# Shaping a nanobody against a Helicobacter YkgJ protein

Our target was a YkgJ family cysteine cluster protein from Helicobacter, or possibly one domain of it.

Target sequence: MQDKVDSKKHTQESIIKKDGFDFAFNTGKCSECGGKCCYGESGYIFASIAEIERISAFLNIPFEDFCLRYIKKVGTRFSLIEKKCDDVEKGISCVFFDEKSLKCSIYEVRPKQCQTFPFWSMYKEDKNELVSRCIGVII

Starting nanobody, numbered sequentially along the chain: EVQLVESGGGLVQPGRSLTLSCAASGSFFFGPYDGWYRQAPGKQRELVAAIFFRGTKYADSVKGRFTISRDNAKNSIYLQMNSLRPEDTALYYCAREDILDGSDTYWGQGTQVTVSS

Here is the predicted structure of the unmutated complex.
């Protein structure tokens, strides 16, 4: 019996490994994640000037207006601003976390900090929180 | 150059509280990840508490007793330690990762906490 037709699923996986880490990461799982890396407790989402320029262009917002609305200066660095989630249990999120879709609205142009997750050195020692937060992590 | 300075350690009786502080010298303390670690003599260094990108983590041995917090205006992180026990005796370090500059970990010199009667 041949099964055919319904949909062409893209089955290509982007499995990433990094030296010094004892886990791998399937980037294809980010579409199923529910955005767990975008919310929780307050934090900084650092971005370079070049990254801010790319985000503003992606959103079709003039650079100066974008910075006034979405950027705060933190010492010598710049961070995206945050918002309180409508769902109190989610806490605080990046301003670009869309609670309706549960996805980052700027995923395509997200800052390097968000791109390097989950390969942060704190996860070399203890991966329990990471595994519960990120379904893409492969032990 | 970033320097981390811990303070607040000391000798206390079991059941008492201490608050540890960690301040970054210079113009900033701007990691997305901050944590407290401890090391007792002859033991491996262990994570005590961390502020992750969007959450916190505590070692099982300190859950419900210790609380990590961050004050960005003062460029500092804190560890509130309640109901201290003799097994909490250790040298406590704060640590910061800067993933924007190549994933370096910066450590303070440590502050001693001794819990004994």
């Amino acid at each position: 019996m041949q099964d055919k037709v319904d949909s062409k699923k893209h089955t290509q996986e982007s499995i990433i490994k990094k030296d010094g880490f004892d886990f791998a990461f399937n980037t294809g799982k980010c579409s199923e994640c529910g955005g767990k890396c975008c919310y929780g407790e307050s934090g900084y989402i650092f971005a370079s000037i070049a990254e801010i320029e790319r985000i503003s262009a992606f959103l079709n917002i003039p650079f100066e207006d974008f910075c006034l609305r979405y950027i705060k200066k933190v010492g010598t660095r710049f961070s995206l601003i945050e918002k309180k989630c409508d769902d109190v249990e989610k806490g605080i999120s990046c301003v670009f976390f869309d609670e309706k879709s549960l996805k980052c609205s700027i995923y395509e142009v997200r800052p390097k900090q968000c791109q390097t997750f989950p390969f942060w050195s704190m996860y070399k020692e203890d991966k329990n929180e990471l595994v519960s937060r990120c379904i893409g992590v492969i032990i | 150059e970033v320097q981390l300075v811990e303070s607040g350690g000391g000798l206390v009786q079991p059941g008492r509280s201490l608050t540890l502080s960690c301040a970054a010298s210079g113009s900033f303390f701007f990691g997305p990840y901050d944590g407290w670690y401890r090391q007792a003599p002859g033991k491996q260094r262990e994570l005590v508490a961390a502020i992750f990108f969007r959450g916190t983590k505590y070692a099982d041995s300190v859950k419900g007793r210790f609380t990590i917090s961050r004050d960005n205006a003062k460029n500092s992180i804190y560890l509130q330690m309640n109901s201290l026990r003799p097994e909490d005796t250790a040298l406590y370090y704060c640590a910061r990762e800067d993933i924007l500059d190549g994933s370096d970990t910066y450590w303070g010199q440590g502050t001693q906490v001794t819990v004994s009667s």

Every structure and every effect on binding described here came from computer modelling, with nothing measured at the bench.

## F30Q and G31L

The first candidate changed two neighbours in the binder's CDR1, with F30Q and G31L. Neither old residue had a reliable partner, because the starting nanobody could not be placed convincingly on the target.

Together, the substitutions were predicted to strengthen binding, and this candidate became the incumbent, the design to beat. Q30 now rested against target F46, and L31 against target Q113 and W120. Leucine may have supplied nonpolar surface that glycine lacked, though the credit belonged to the pair.

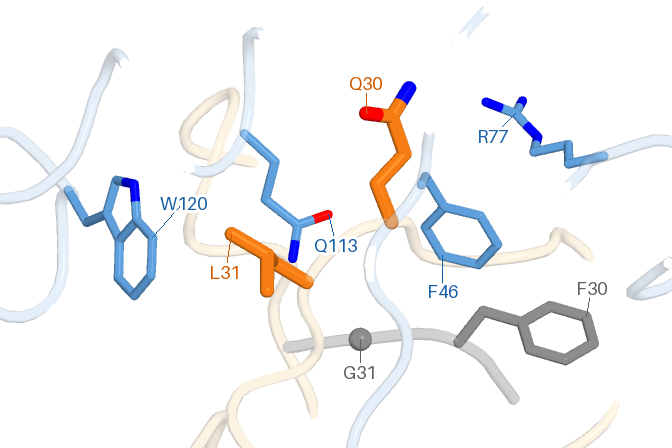
F30Q and G31L near target F46, R77, Q113 and W120, with old side chains in gray, new ones in orange and target residues in blue. Dashes in these pictures mark polar contacts in a single prediction; the description keeps to bonds found in a majority of the models.

## Q30V

Next came Q30V alone, replacing the CDR1 glutamine that lay against target F46.

Predicted binding weakened sharply, and the nanobody no longer had a dependable placement. Valine branches close to the backbone, which may have restricted the loop's shape. An aromatic neighbour evidently did not guarantee that a hydrophobic residue would fit.

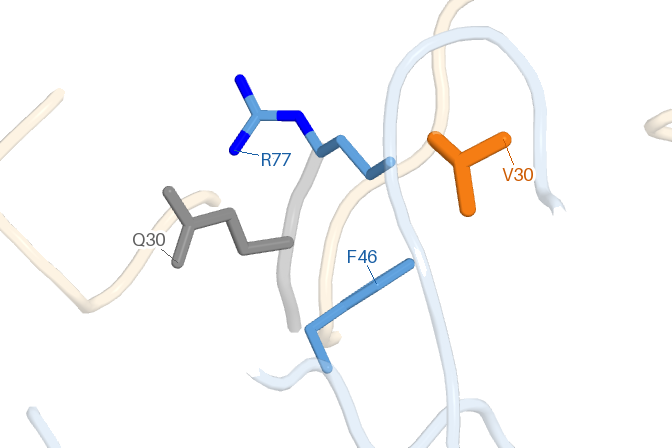
Q30V, overlaid on the incumbent's pose, beside target F46 and R77.

## Y33S and R54I

This candidate combined Y33S in CDR1 with R54I in CDR2. Y33 had touched target M122. R54 had formed a salt bridge with target E82, hydrogen-bonded to the backbone of target C38 and E41, and lain along target C38, Y39, G40 and S93. Its own backbone had bonded to target E41 and R133.

The pair was predicted to weaken binding greatly, and no trustworthy complex emerged. Isoleucine cannot reproduce arginine's charge or side-chain hydrogen bonds, a plausible cause, although losing the tyrosine ring could also have mattered.

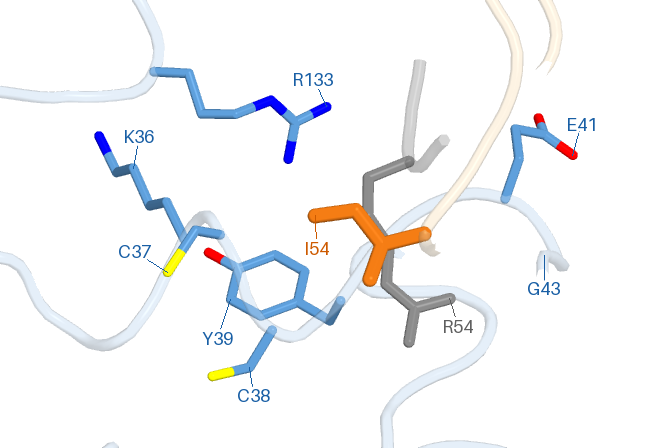
R54I among target residues including C38, Y39, E41 and R133.

## L31S and K57N

L31S replaced the CDR1 leucine that met target Q113 and W120, while K57N replaced the CDR2 lysine that formed a salt bridge with target D126.

Binding was predicted to weaken, so the incumbent stayed. The nanobody shifted: S31 found no lasting partner, N57 leaned on target E129, and several other contacts were exchanged. The new arrangement probably failed to make up for the lost hydrophobic contact and charge pair.

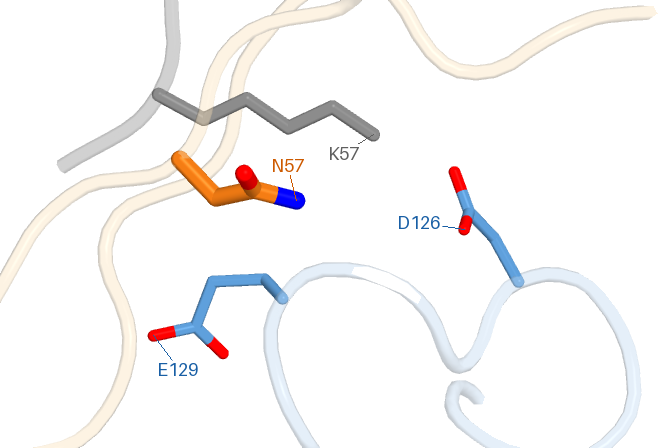
K57N with target D126 and E129.

## R54F and I99H

Here R54F changed the CDR2 arginine that engaged target E82 and the stretch from C38 to E41. It came with I99H in CDR3, where isoleucine had nestled against target W120 and M122 and made backbone hydrogen bonds with target S121.

The prediction was a severe weakening of binding, with the pose too uncertain to read. Phenylalanine could not supply arginine's polar bonds, and histidine put a polar ring at a hydrophobic spot. Either might have been responsible.

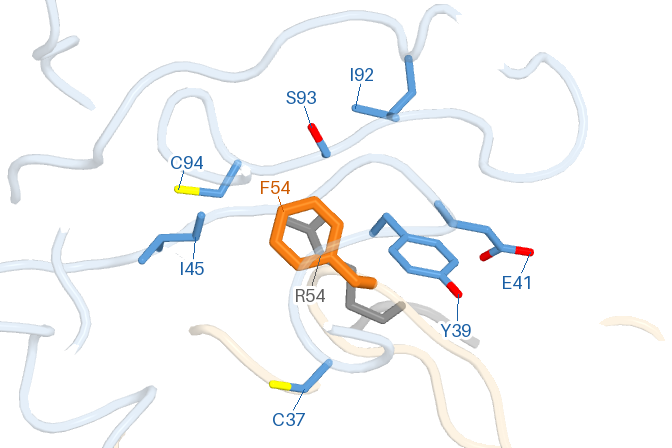
R54F among target residues including C37, Y39, E41 and S93.

## K57R and G102L

K57R altered the CDR2 partner of target D126, and G102L altered a CDR3 glycine that only grazed target S121.

Modelled binding weakened steeply, leaving no credible placement. Arginine kept the positive charge, which might cast suspicion on the bulk added at a flexible glycine. But arginine also differs from lysine in shape, and the two effects were not separated.

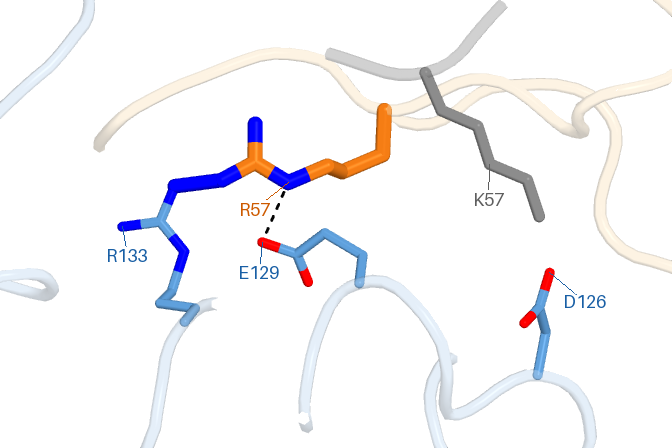
K57R with target D126, E129 and R133.

## F52K and F53T

F52K and F53T replaced adjacent aromatic rings in CDR2. F52 had contacted target M122 and E129, while F53 had sat against target G43, I45 and W120.

These substitutions were predicted to weaken binding substantially, and the complex became ill defined. Although lysine could in principle have paired with target E129, removing both rings probably cost too much hydrophobic contact.

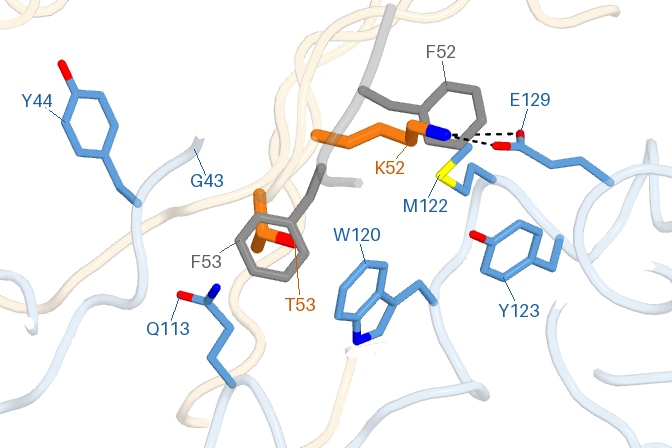
F52K and F53T near target residues including G43, W120, M122 and E129.

## L31K and T56M

The next candidate paired L31K in CDR1 with T56M in CDR2. The leucine had touched target Q113 and W120, and the threonine target E41.

Binding was expected to weaken heavily, and no reliable contacts could be assigned. Burying a charge where leucine had been may have been costly, or the longer methionine may have crowded the target loop.

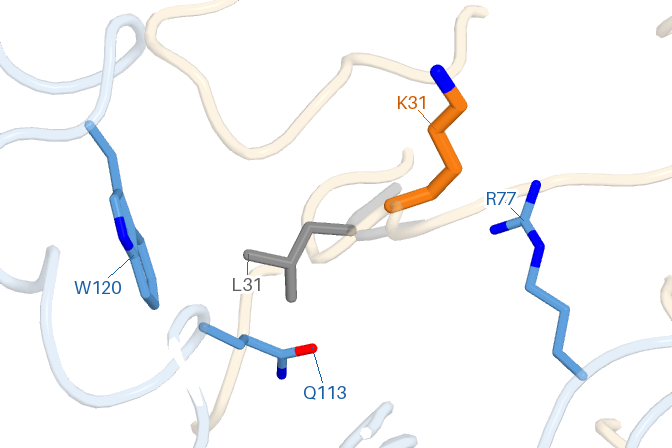
L31K beside target R77, Q113 and W120.

## Y33M

Y33M was a single substitution at the CDR1 tyrosine that leaned on target M122.

It was predicted to strengthen binding greatly, and it joined Q30 and L31 in a new incumbent. M33 still touched target M122, but its surroundings rearranged. Binder L31 and F53 gained target Y44, and binder F29 reached target G75. Meanwhile binder F28 left target F46 and R77, and L31 left target W120. A slimmer, more flexible side chain may have let the loops settle better, though the contacts alone did not explain so large a gain.

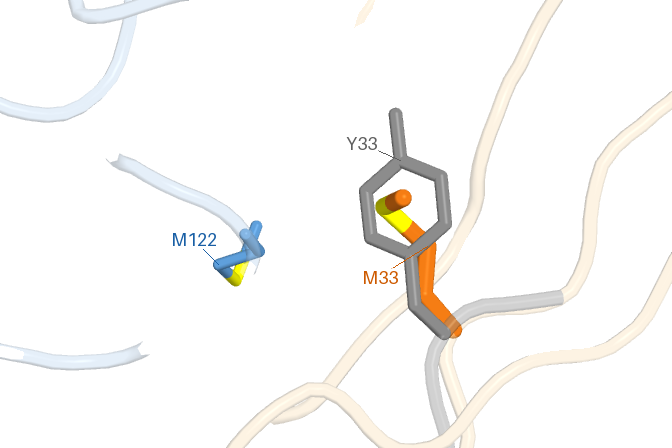
Y33M next to target M122.

## Q30G and D101Q

Q30G in CDR1 arrived with D101Q in CDR3. By now Q30 only brushed target F46 and R77, and D101 had similarly faint contact with target S121.

Predicted binding strengthened, and both substitutions were carried forward. The backbone of G30 hydrogen-bonded to target R77, while Q101 remained at the fringe of target S121. Binder framework residue N72 gained target Y44, although binder F29 lost target G75 and binder G102 lost a hydrogen bond to target S121. Glycine perhaps let the backbone approach more closely, but removing aspartate's charge could also have helped.

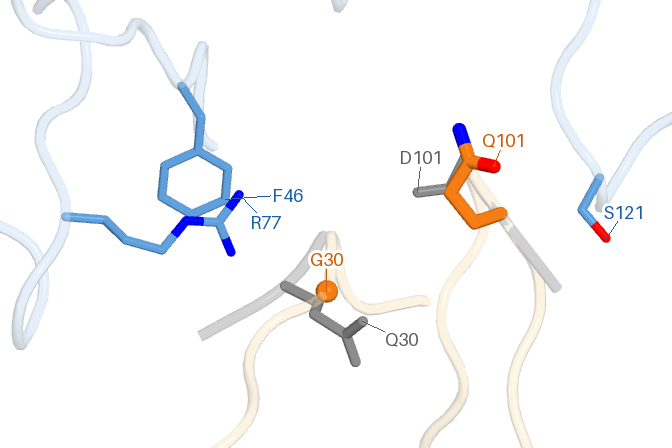
Q30G and D101Q with target F46, R77 and S121.

## L31G and G102S

L31G removed the CDR1 side chain that now contacted target Y44, F46 and Q113. Alongside it, G102S changed the CDR3 glycine skimming target S121.

A large weakening of binding was predicted. G31 kept only a trace of contact with target F46, and S102 had no stable partner. The pose moved, bringing binder F28 against target V74 and G75 and breaking the backbone bonds from binder F29 and G30 to target R77. Leucine had plausibly anchored CDR1, though the serine may have contributed to the loss.

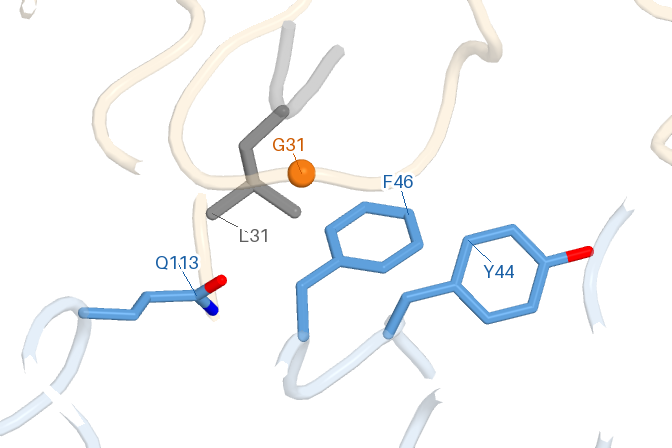
L31G beside target Y44, F46 and Q113.

## G30L and L31S

G30L and L31S both fell in CDR1. The glycine's backbone had bonded to target R77, and the leucine had met target Y44, F46 and Q113.

Computed binding weakened drastically, and the nanobody's position became uncertain. Moving leucine one place earlier may have crowded the backbone's approach while leaving the target's aromatic patch poorly covered.

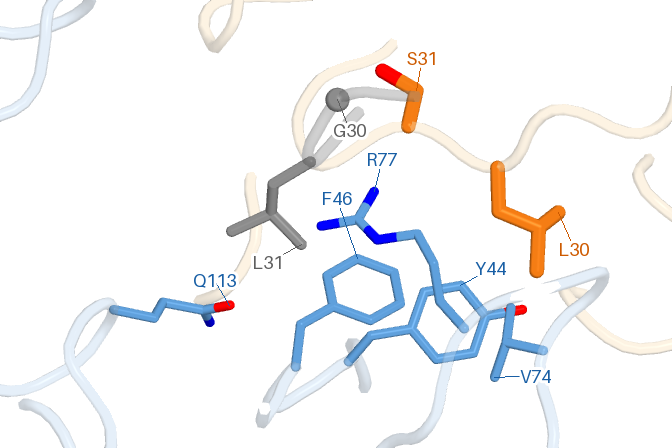
G30L and L31S, overlaid on the incumbent's pose, near target Y44, F46, V74, R77 and Q113.

## F53V and G102L

F53V shrank the CDR2 residue that spanned target G43, Y44, I45 and W120, while G102L enlarged the CDR3 glycine at the edge of target S121.

This combination was predicted to weaken binding severely and gave no convincing complex. Valine probably could not fill the ring's space. However, G102L had appeared in an earlier large loss too, so the blame could not be assigned.

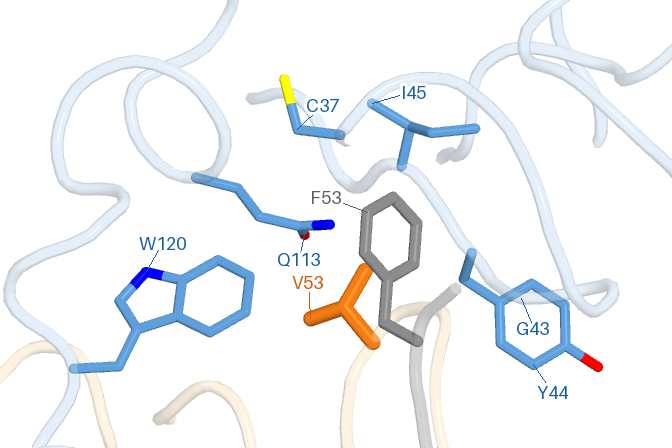
F53V among target residues including G43, Y44, I45 and W120.

## M33L and R54L

M33L changed the CDR1 methionine, by now only lightly touching target M122. R54L changed the CDR2 arginine that bonded to target E82 and the backbone of target C38 and E41.

Predicted binding weakened greatly, although a pose survived. L33 contacted target M122. L54 lay against target C37, W120 and R133 and kept its backbone bond to R133, but arginine's salt bridge and other hydrogen bonds were gone. Binder F53 also left target Y44 and I45, gaining a backbone bond to target E41. Hydrophobic contact seemed a poor replacement for the polar network, though M33L was never tested alone.

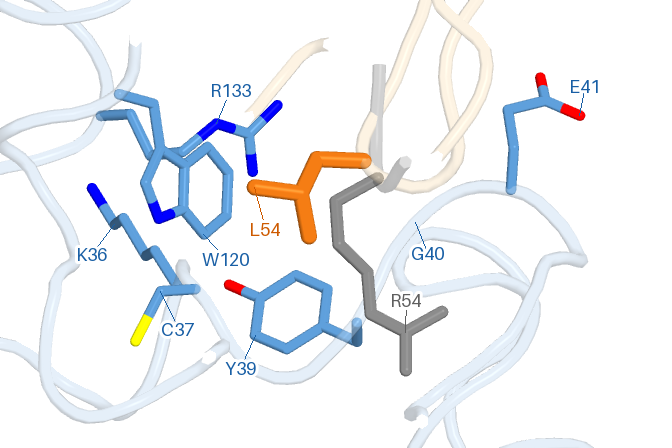
R54L among target residues including C37, E41, W120 and R133.

## I99L

I99L exchanged a CDR3 isoleucine for its isomer. I99 had pressed against target W120 and M122, with its backbone hydrogen-bonded to that of target S121 and M122.

The substitution was predicted to weaken binding, and the incumbent held. L99 kept the backbone bonds and the contact with target M122 but lost target W120. Elsewhere, binder F53 lost target Y44, and binder M33 met target M122 more fully. Isoleucine's branching apparently suited the space beside the tryptophan better.

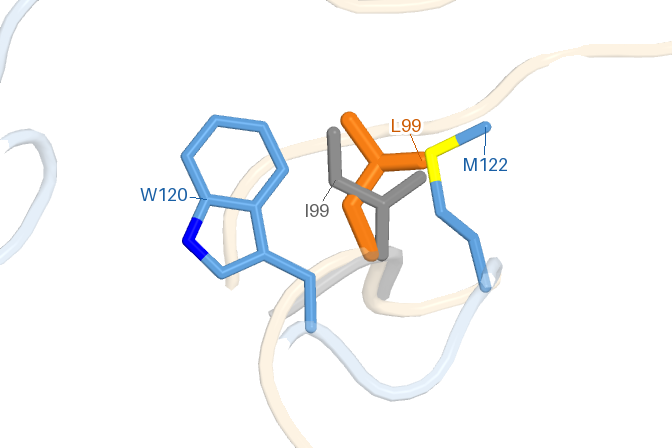
I99L with target W120 and M122.

## What the predictions favored

The best design overall came from the Q30G and D101Q candidate. Relative to the start it carried F30G, G31L, Y33M and D101Q, which together were predicted to strengthen binding greatly and gave a confidently modelled interface.

Final sequence: EVQLVESGGGLVQPGRSLTLSCAASGSFFGLPMDGWYRQAPGKQRELVAAIFFRGTKYADSVKGRFTISRDNAKNSIYLQMNSLRPEDTALYYCAREDILQGSDTYWGQGTQVTVSS

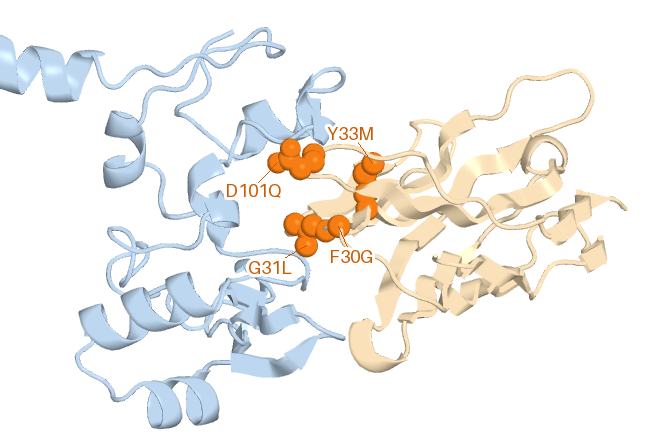
The whole final complex, with the target in pale blue, the binder in pale orange and side chains that differ from the start as orange spheres.

So what did this target want from a binder? In CDR1, the predictions favored glycine at 30, with its backbone bonded to target R77, leucine at 31 against target Y44, F46 and Q113, and flexible methionine at 33 near target M122.

In CDR2, they favored aromatic rings at 52 and 53 against the surface around target M122 and W120. They also favored arginine at 54 for target E82 and the nearby backbone, and lysine at 57 for target D126. In CDR3, isoleucine was preferred to leucine at 99, where it joined binder L100 in covering target W120 and pairing with the backbone of target S121.

The predictions argued against branched hydrophobic residues at binder position 30, small or charged ones at 31, and nonpolar ones at 54. Candidates that removed the CDR2 rings or replaced binder G102 also fared poorly. Most of these preferences came from paired substitutions, so the firmest were the three tested alone: avoid valine at 30, choose methionine over tyrosine at 33, and keep isoleucine at 99.